Researcher: The target is small ribosomal subunit protein uS11c.

Target sequence: MKSIHRINNALLYIQSTFNNTLITVTDFQGKALYWSSSGVNGFKGSKKNTPFAAQITAEKIALKSLQRGINYVELLINGPGSNRDIVINTLQLKGLNIILIKDVTSLPHNGCRPPKKRRI

Starting minibinder: GPPPFAFFPIFAKFFSPEMQRLFAENFDYAIDKLEELVAEGEVDEEEMSAEDMAETLREILEEFEREQNQ

In silico complex, binder last:
């Protein structure tokens, strides 16, 4: 029954769209802690979904995490992954230890009708 | 149009099932409105917890829904 909880652990929920990157952080009990997005870091319009915007957003989250003594994180990534590698690398470079990466991208519509090849 | 995103479980406490659907369908709009509030100085991003952000998003979505009903 005894378990050793990892001290200073957090869950990072990374929501990526074609227009923005949002990172929301919780503890392992699910309590919402802090957040950042490309827009609050000063990027606007099409620049919000650039690799640089994603990098700056991840840096902000890493700094907030380290300020709170959080060193070990699990990543839950939702959405297109063109900027996911930059976020992951940035978090690691800033000093966070990533213990798990899970792609949780939801399917907006199930595939009840798979595509058929054309027969002509 | 872009596919809807799954609602993150961290918002389940603050969002009814209908609000969860609205957020998933209108994610970019809701986040853009939140970012506008930060840029206008209505909220201080450095003092805004993720819980405060979720509550603000709920208010944004409630206003959006009211506008559609007018």
């Amino acid at each position: 029954m005894k378990s050793i909880h990892r001290i200073n652990n957090a869950l990072l929920y990374i929501q990526s769209t074609f227009n923005n990157t949002l990172i929301t952080v919780t503890d392992f009990q699910g309590k919402a802690l802090y957040w950042s997005s490309s827009g609050v870091n000063g990027f606007k319009g099409s620049k919000k979904n650039t690799p640089f915007a994603a990098q700056i957003t991840a840096e902000k989250i890493a700094l907030k995490s380290l300020q709170r003594g959080i060193n070990y994180v699990e990543l839950l990534i939702n959405g297109p992954g063109s900027n996911r590698d930059i976020v992951i690398n940035t978090l690691q470079l800033k000093g966070l230890n990533i213990i798990l990466i899970k792609d949780v991208t939801s399917l907006p519509h199930n595939g009840c009708r798979p595509p058929k090849k054309r027969r002509i | 149009g872009p596919p809807p995103f799954a609602f993150f479980p961290i918002f389940a406490k603050f969002f009814s099932p209908e609000m969860q659907r609205l957020f998933a369908e209108n994610f970019d709009y809701a986040i853009d409105k939140l970012e506008e509030l930060v840029a206008e100085g209505e909220v201080d991003e450095e003092e805004m917890s993720a819980e405060d952000m979720a509550e603000t998003l709920r208010e944004i979505l409630e206003e959006f829904e009211r506008e559609q009903n007018q």

Modeller: Every structure here is computed, and each outcome is a predicted change in binding, with no measurement behind it.

Researcher: What happens with F8N, in a binder loop, and I31V, in the binder's second helix?

Modeller: The pair outperforms the start in silico and becomes the working design. F8 lay against target Q15, whereas N8 meets Y13. Binder V31, like the isoleucine before it, only grazes target N20 and L22. The pose shifts, and binder F7 settles against target L76 and V104. That added hydrophobic contact may help, but neither swap can take the credit alone.

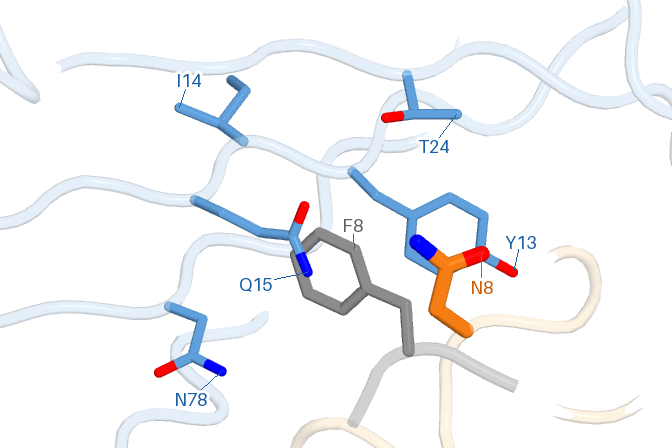
F8N near target Y13, Q15 and T24, with the old side chain gray, the new one orange and target residues blue. In every panel, a dashed line is a polar contact in that particular model; some don't hold up in repeat predictions, and the text doesn't count them.

Researcher: And the binder loop swaps F5I and E45D?

Modeller: The score hardly moves, so the working design stays. F5 touched target Q15 and N78, while I5 finds no lasting partner. The shorter D45 keeps target V40 and the salt bridge to K60, but loses W35 and the bridge to K64. Binder F7 also leaves target L76 and V104. These losses do not explain the level result.

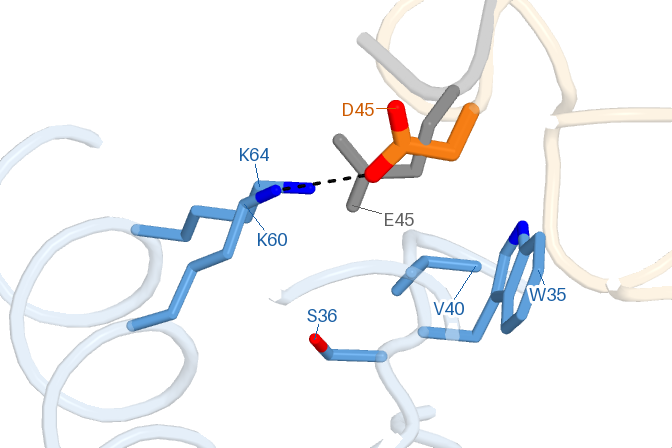
E45D beside target W35, V40, K60 and K64.

Researcher: What about S49D, in the loop before the binder's third helix?

Modeller: The modelled interaction gets stronger, and D49 joins the working design. Serine and aspartate both just brush target L33 and W35. Elsewhere, binder N8 gains a hydrogen bond to target T24. The benefit may be indirect: aspartate can stabilize the start of a helix, and its charge could suit this lysine-rich target.

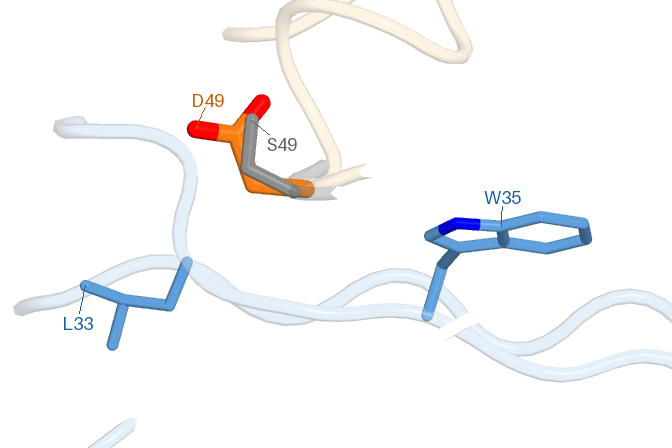
S49D next to target L33 and W35.

Researcher: Suppose the binder takes V31A in its second helix and M48V in a loop.

Modeller: That design is inferior by the score and is dropped. A31 loses the faint touch on target L22. V48 keeps the hydrogen bond to target W35, which comes from the backbone. Binder E46 gains a salt bridge to target K64, but binder F5, F7 and N8 lose target Q15, V104 and T24, respectively. Smaller side chains may loosen the fit, though either swap could be responsible.

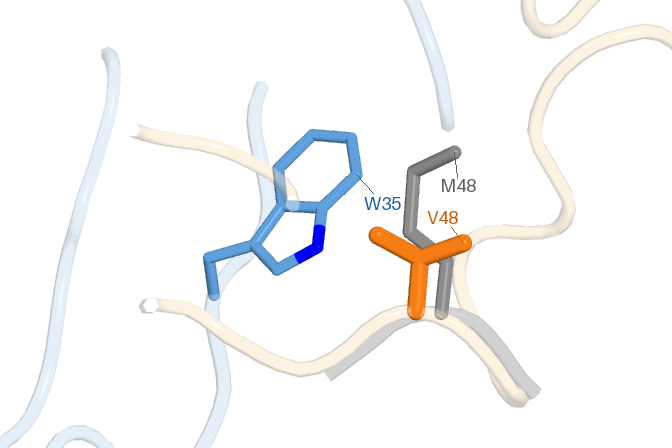
M48V alongside target W35.

Researcher: How does E45A do by itself?

Modeller: The predicted effect is neutral, and the binder keeps E45. Glutamate forms salt bridges with target K60 and K64 and rests against W35 and V40. Alanine retains only W35 and V40. The bridges therefore seem to add little, perhaps because water competes well for such charges.

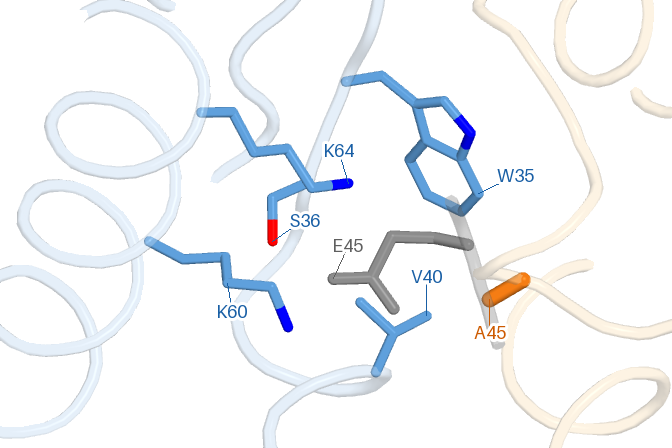
E45A among target W35, V40, K60 and K64.

Researcher: What of D28Q in the binder's second helix, with E46Y in the following loop?

Modeller: This is expected to be a much weaker binder, and it is set aside. D28 hydrogen-bonds to target T17 and N19, while the longer, neutral Q28 merely leans on N19. Y46 touches target K60 and K64, where glutamate touched only K64, but it carries no charge. Binder F5, N8 and P9 lose contacts too. The broken bonds at 28 are a plausible cause, although that swap is not tested alone.

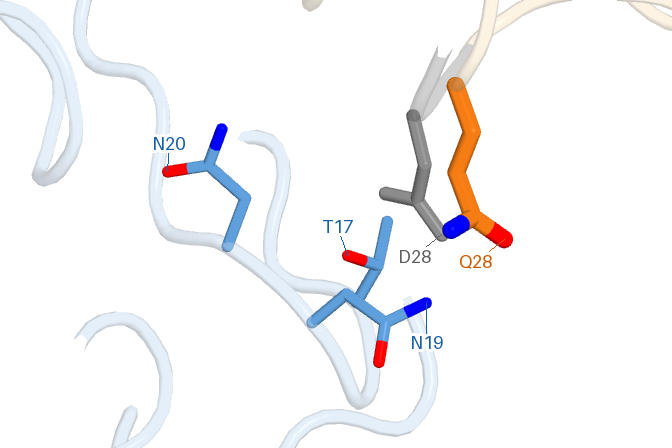
D28Q facing target T17, N19 and N20.

Researcher: How about P4V and F7Y in the binder's opening loop, plus F14L in its first helix?

Modeller: The predicted effect is positive, and all three enter the working design. F7 touched target V104. Y7 keeps that, adds Y13 and L76, and hydrogen-bonds to Q15 and N78. A ring with a hydroxyl suits this mix of hydrophobic and amide side chains. V4 gives up proline's faint contact with target N78, and neither residue at binder position 14 holds on to the target. Tyrosine is the likeliest contributor, but it arrives in company.

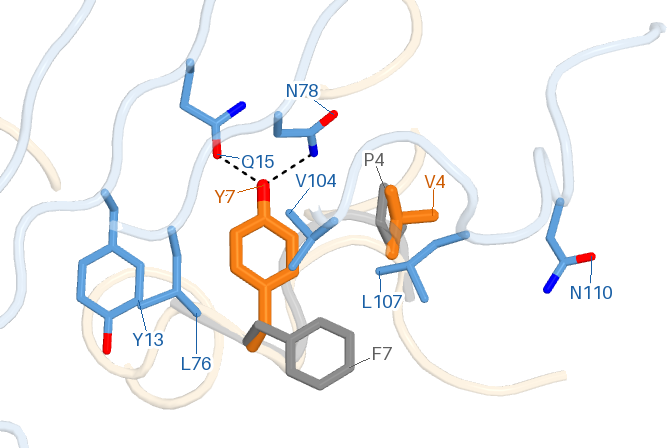
F7Y and P4V, with target Y13, Q15, L76, N78 and V104.

Researcher: Does E35D, in the binder's second helix, matter?

Modeller: The design ties in silico, so E35 stays. Both acids hydrogen-bond to target S37 and the backbone of G39, sit against G39 and form a salt bridge with K48. Elsewhere, binder E45 gains a bridge to target K60, and binder A50 trades target A32 for T24. The site appears to accept a carboxylate at either length.

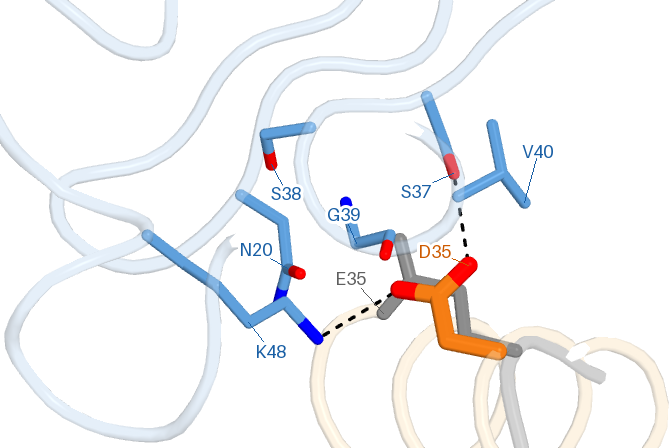
E35D beside target S37, G39 and K48.

Researcher: And E35Q, with F11H in the binder's first helix and R21F in its second?

Modeller: Together they underperform in silico and are not kept. Q35 hydrogen-bonds to target N20 and S37, but loses the K48 salt bridge and the bond to the G39 backbone. Binder position 11 exchanges a glancing contact with target T24 for one with Q15, and 21 stays clear of the target. Binder E45 and E46 gain salt bridges, while Y7 loses its hydrogen bonds. The missing charge at 35 may be the cost, though the other swaps could contribute.

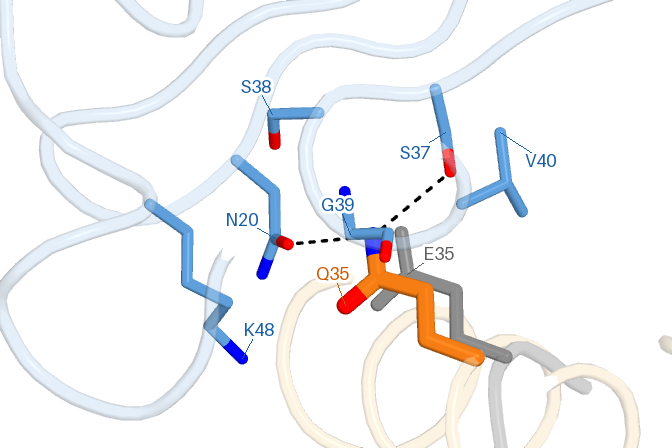
E35Q with target N20, S37, G39 and K48.

Researcher: What does the binder's Y7W do?

Modeller: The modelled interaction is about as strong as before, and tyrosine remains. Tryptophan covers target Y13, Q15, L76, N78 and V104 without tyrosine's hydrogen bonds to Q15 and N78. Its broader ring may make up for them, or those bonds may be worth little.

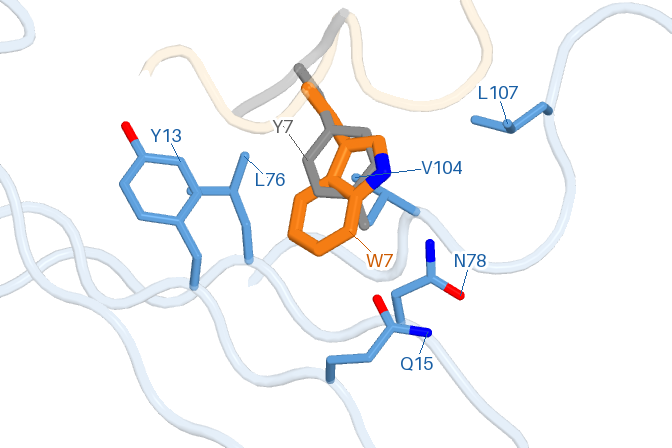
Y7W against target Y13, Q15, L76, N78 and V104.

Researcher: Take P9T, in the binder's first helix, together with E45Q.

Modeller: The score is essentially level, and neither is adopted. T9 keeps target Y13 but loses proline's contact with G30. Q45 stays against target W35 and V40, exchanging the K64 salt bridge for a hydrogen bond to the W35 backbone. Binder E46 picks up target K64, and binder F11 reaches target Y13 and Q15. Y7 again loses its hydrogen bonds, which suggests they are dispensable.

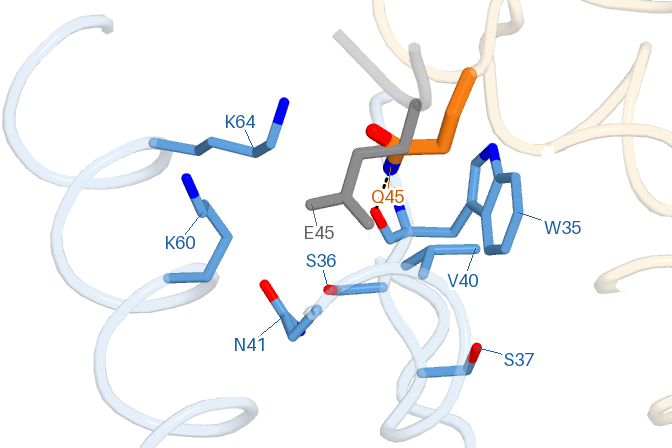
E45Q near target W35, V40 and K64.

Researcher: What about N8T alone in the binder?

Modeller: The predicted effect is strongly negative, so N8 stays. Threonine still touches target Y13 but loses the hydrogen bond to T24. Binder M53 picks up that threonine, and Y7 loses target Y13, Q15 and N78 interactions. Since Y7 also loses these in a level design, the likelier explanation lies at position 8, where a shorter, branched side chain may lack asparagine's reach or alter the loop's shape.

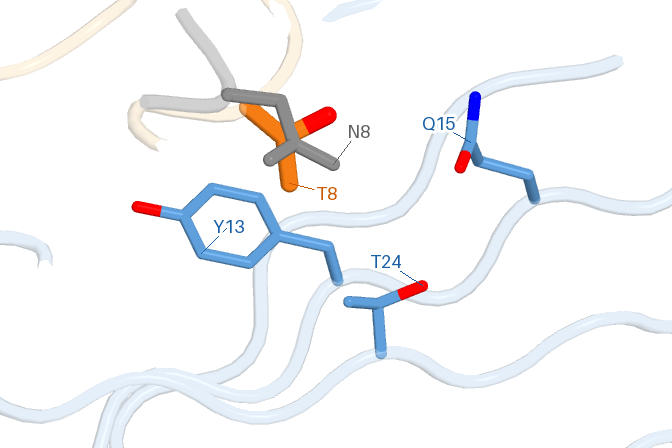
N8T beside target Y13, Q15 and T24.

Researcher: And M53S, in the binder's third helix?

Modeller: It is far inferior by the score and is discarded. Methionine lies against target W35. Serine still touches it and even adds a hydrogen bond. Binder N8 and I10 gain contacts, while Y7 loses some. The contacts alone hardly account for so large a drop. Methionine's long, nonpolar side chain probably covers the tryptophan better, and it may also support the binder's fold.

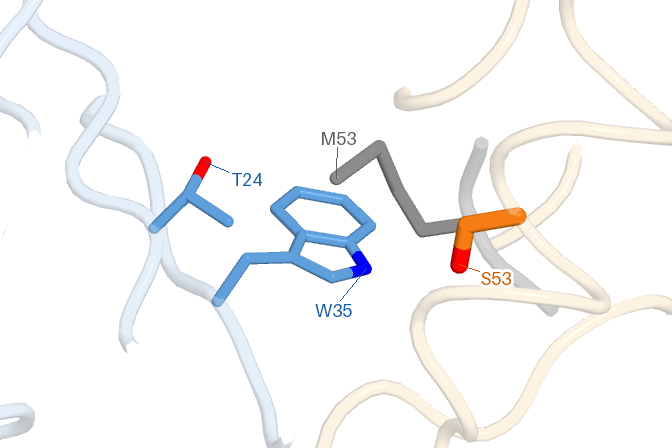
M53S with target T24 and W35.

Researcher: What if M53S comes with E45L and with E51L, also in the third helix?

Modeller: The modelled interaction gets far weaker, and the working design stands. Binder E45 met target W35, V40 and K64, E51 skimmed A32, and M53 lay on W35. No reliable placement emerges for the new design, so its contacts are unknown. M53S is already costly alone, which leaves the effect of the leucines unclear.

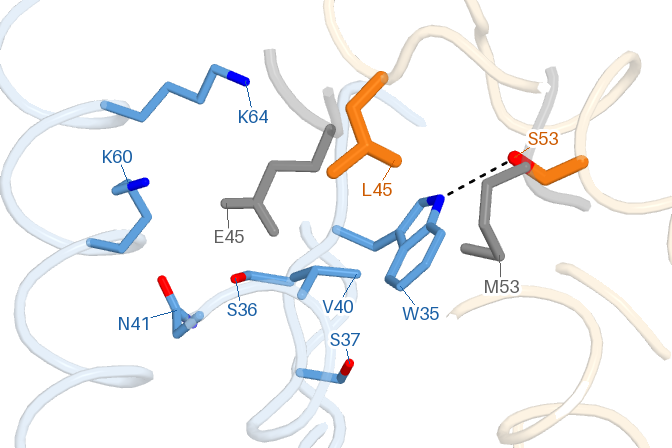
E45L and M53S, with target W35, V40, K60 and K64.

Researcher: How does the binder fare with N8I and E35K?

Modeller: It underperforms badly in silico, and both swaps are dropped. The binding arrangement is too uncertain to read. Isoleucine's side chain cannot replace N8's hydrogen bond to target T24, and lysine puts a positive charge where E35 paired with target K48. Either could plausibly disrupt the interface.

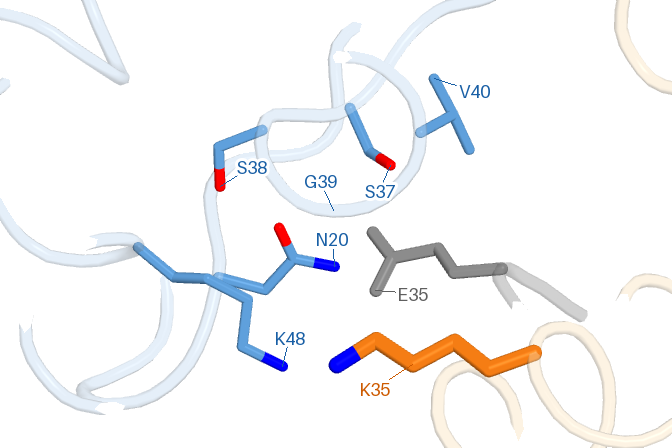
E35K with target S37, G39 and K48.

Researcher: What about E40S, in the binder's second helix, with E45A?

Modeller: This is expected to be a stronger binder, and it becomes the working design. Binder position 40 has no persistent target contact before or after. A45 keeps target W35 and V40, while the salt bridge to K64 passes to binder E46. That bridge also appears in designs that do not improve, and E45A alone is neutral in an earlier background. E40S or the combination may matter, but the contacts do not show how.

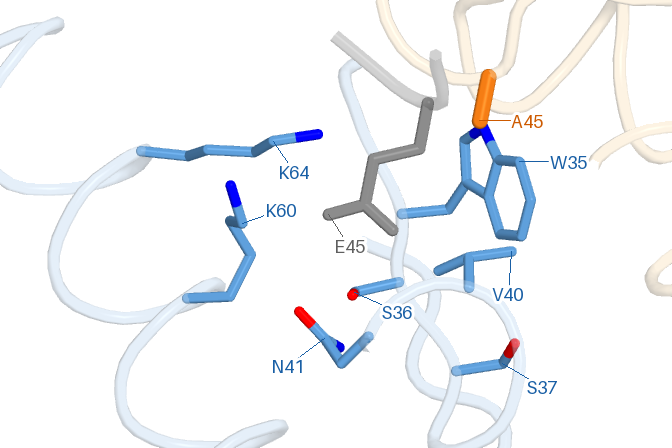
E45A next to target W35, V40 and K64.

Researcher: And D32S with E35Y, both in the binder's second helix?

Modeller: The design is markedly inferior by the score and is not kept. Both acids formed salt bridges with target K48. S32 offers it only a hydrogen bond and loses aspartate's bond to target N20. Y35 still touches target G39 but no longer bonds to its backbone or to S37. Binder Y7 loses its hydrogen bonds, and new contacts from V4, Y7 and M48 do not compensate. Removing the negative charge around target K48 probably drives the loss.

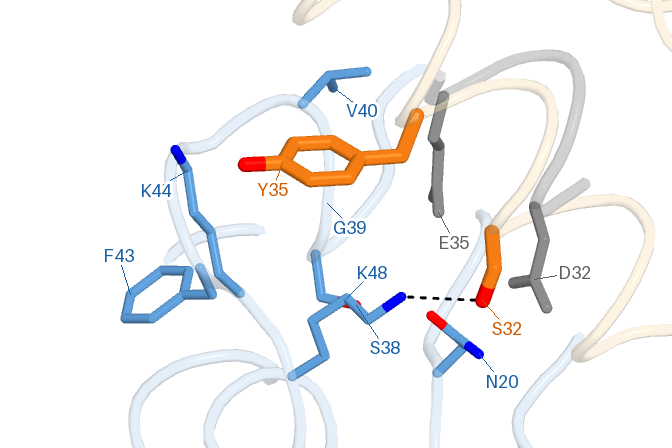
D32S and E35Y around target N20, G39 and K48.

Researcher: Which design is best overall?

Modeller: The one carrying P4V, F7Y, F8N, F14L, I31V, E40S, E45A and S49D. It far outperforms the start in silico, and its interface is predicted with confidence.

Final sequence: GPPVFAYNPIFAKLFSPEMQRLFAENFDYAVDKLEELVASGEVDAEEMDAEDMAETLREILEEFEREQNQ

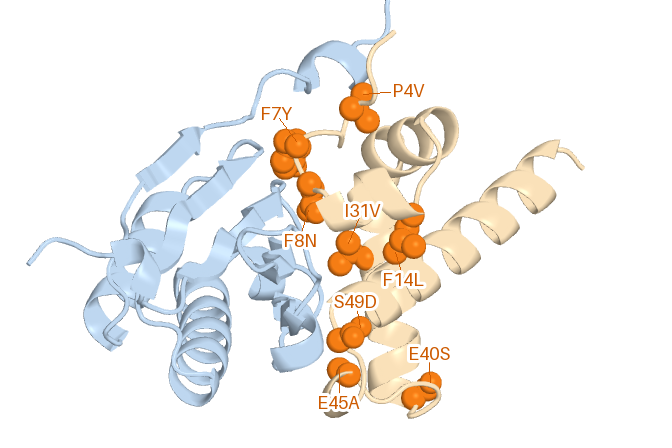
The final complex, with the target pale blue, the binder pale orange and side chains that differ from the start as orange spheres.

Researcher: What does this target want from a binder?

Modeller: On the target's strands, the predictions favor an aromatic ring at binder position 7, tyrosine or tryptophan, near target Y13, N78 and V104. Beside it, they favor asparagine at 8, bonded to target T24.

Along the binder's second helix, they favor acids: aspartate at 28 for target T17, N19 and N20, aspartate at 32 for N20 and K48, and glutamate or aspartate at 35 for S37, G39 and K48. The evidence against removing these charges comes from combined swaps.

Around target W35, they favor methionine at binder position 53 and aspartate at 49. Binder position 45 is tolerant and needs no charge. Binder I10, F27, L34, V38 and A50 supply further nonpolar contact, though they are never varied.

The predictions argue against branched replacements at binder position 8, serine at 53, and neutral or positive residues in place of the acids facing target K48.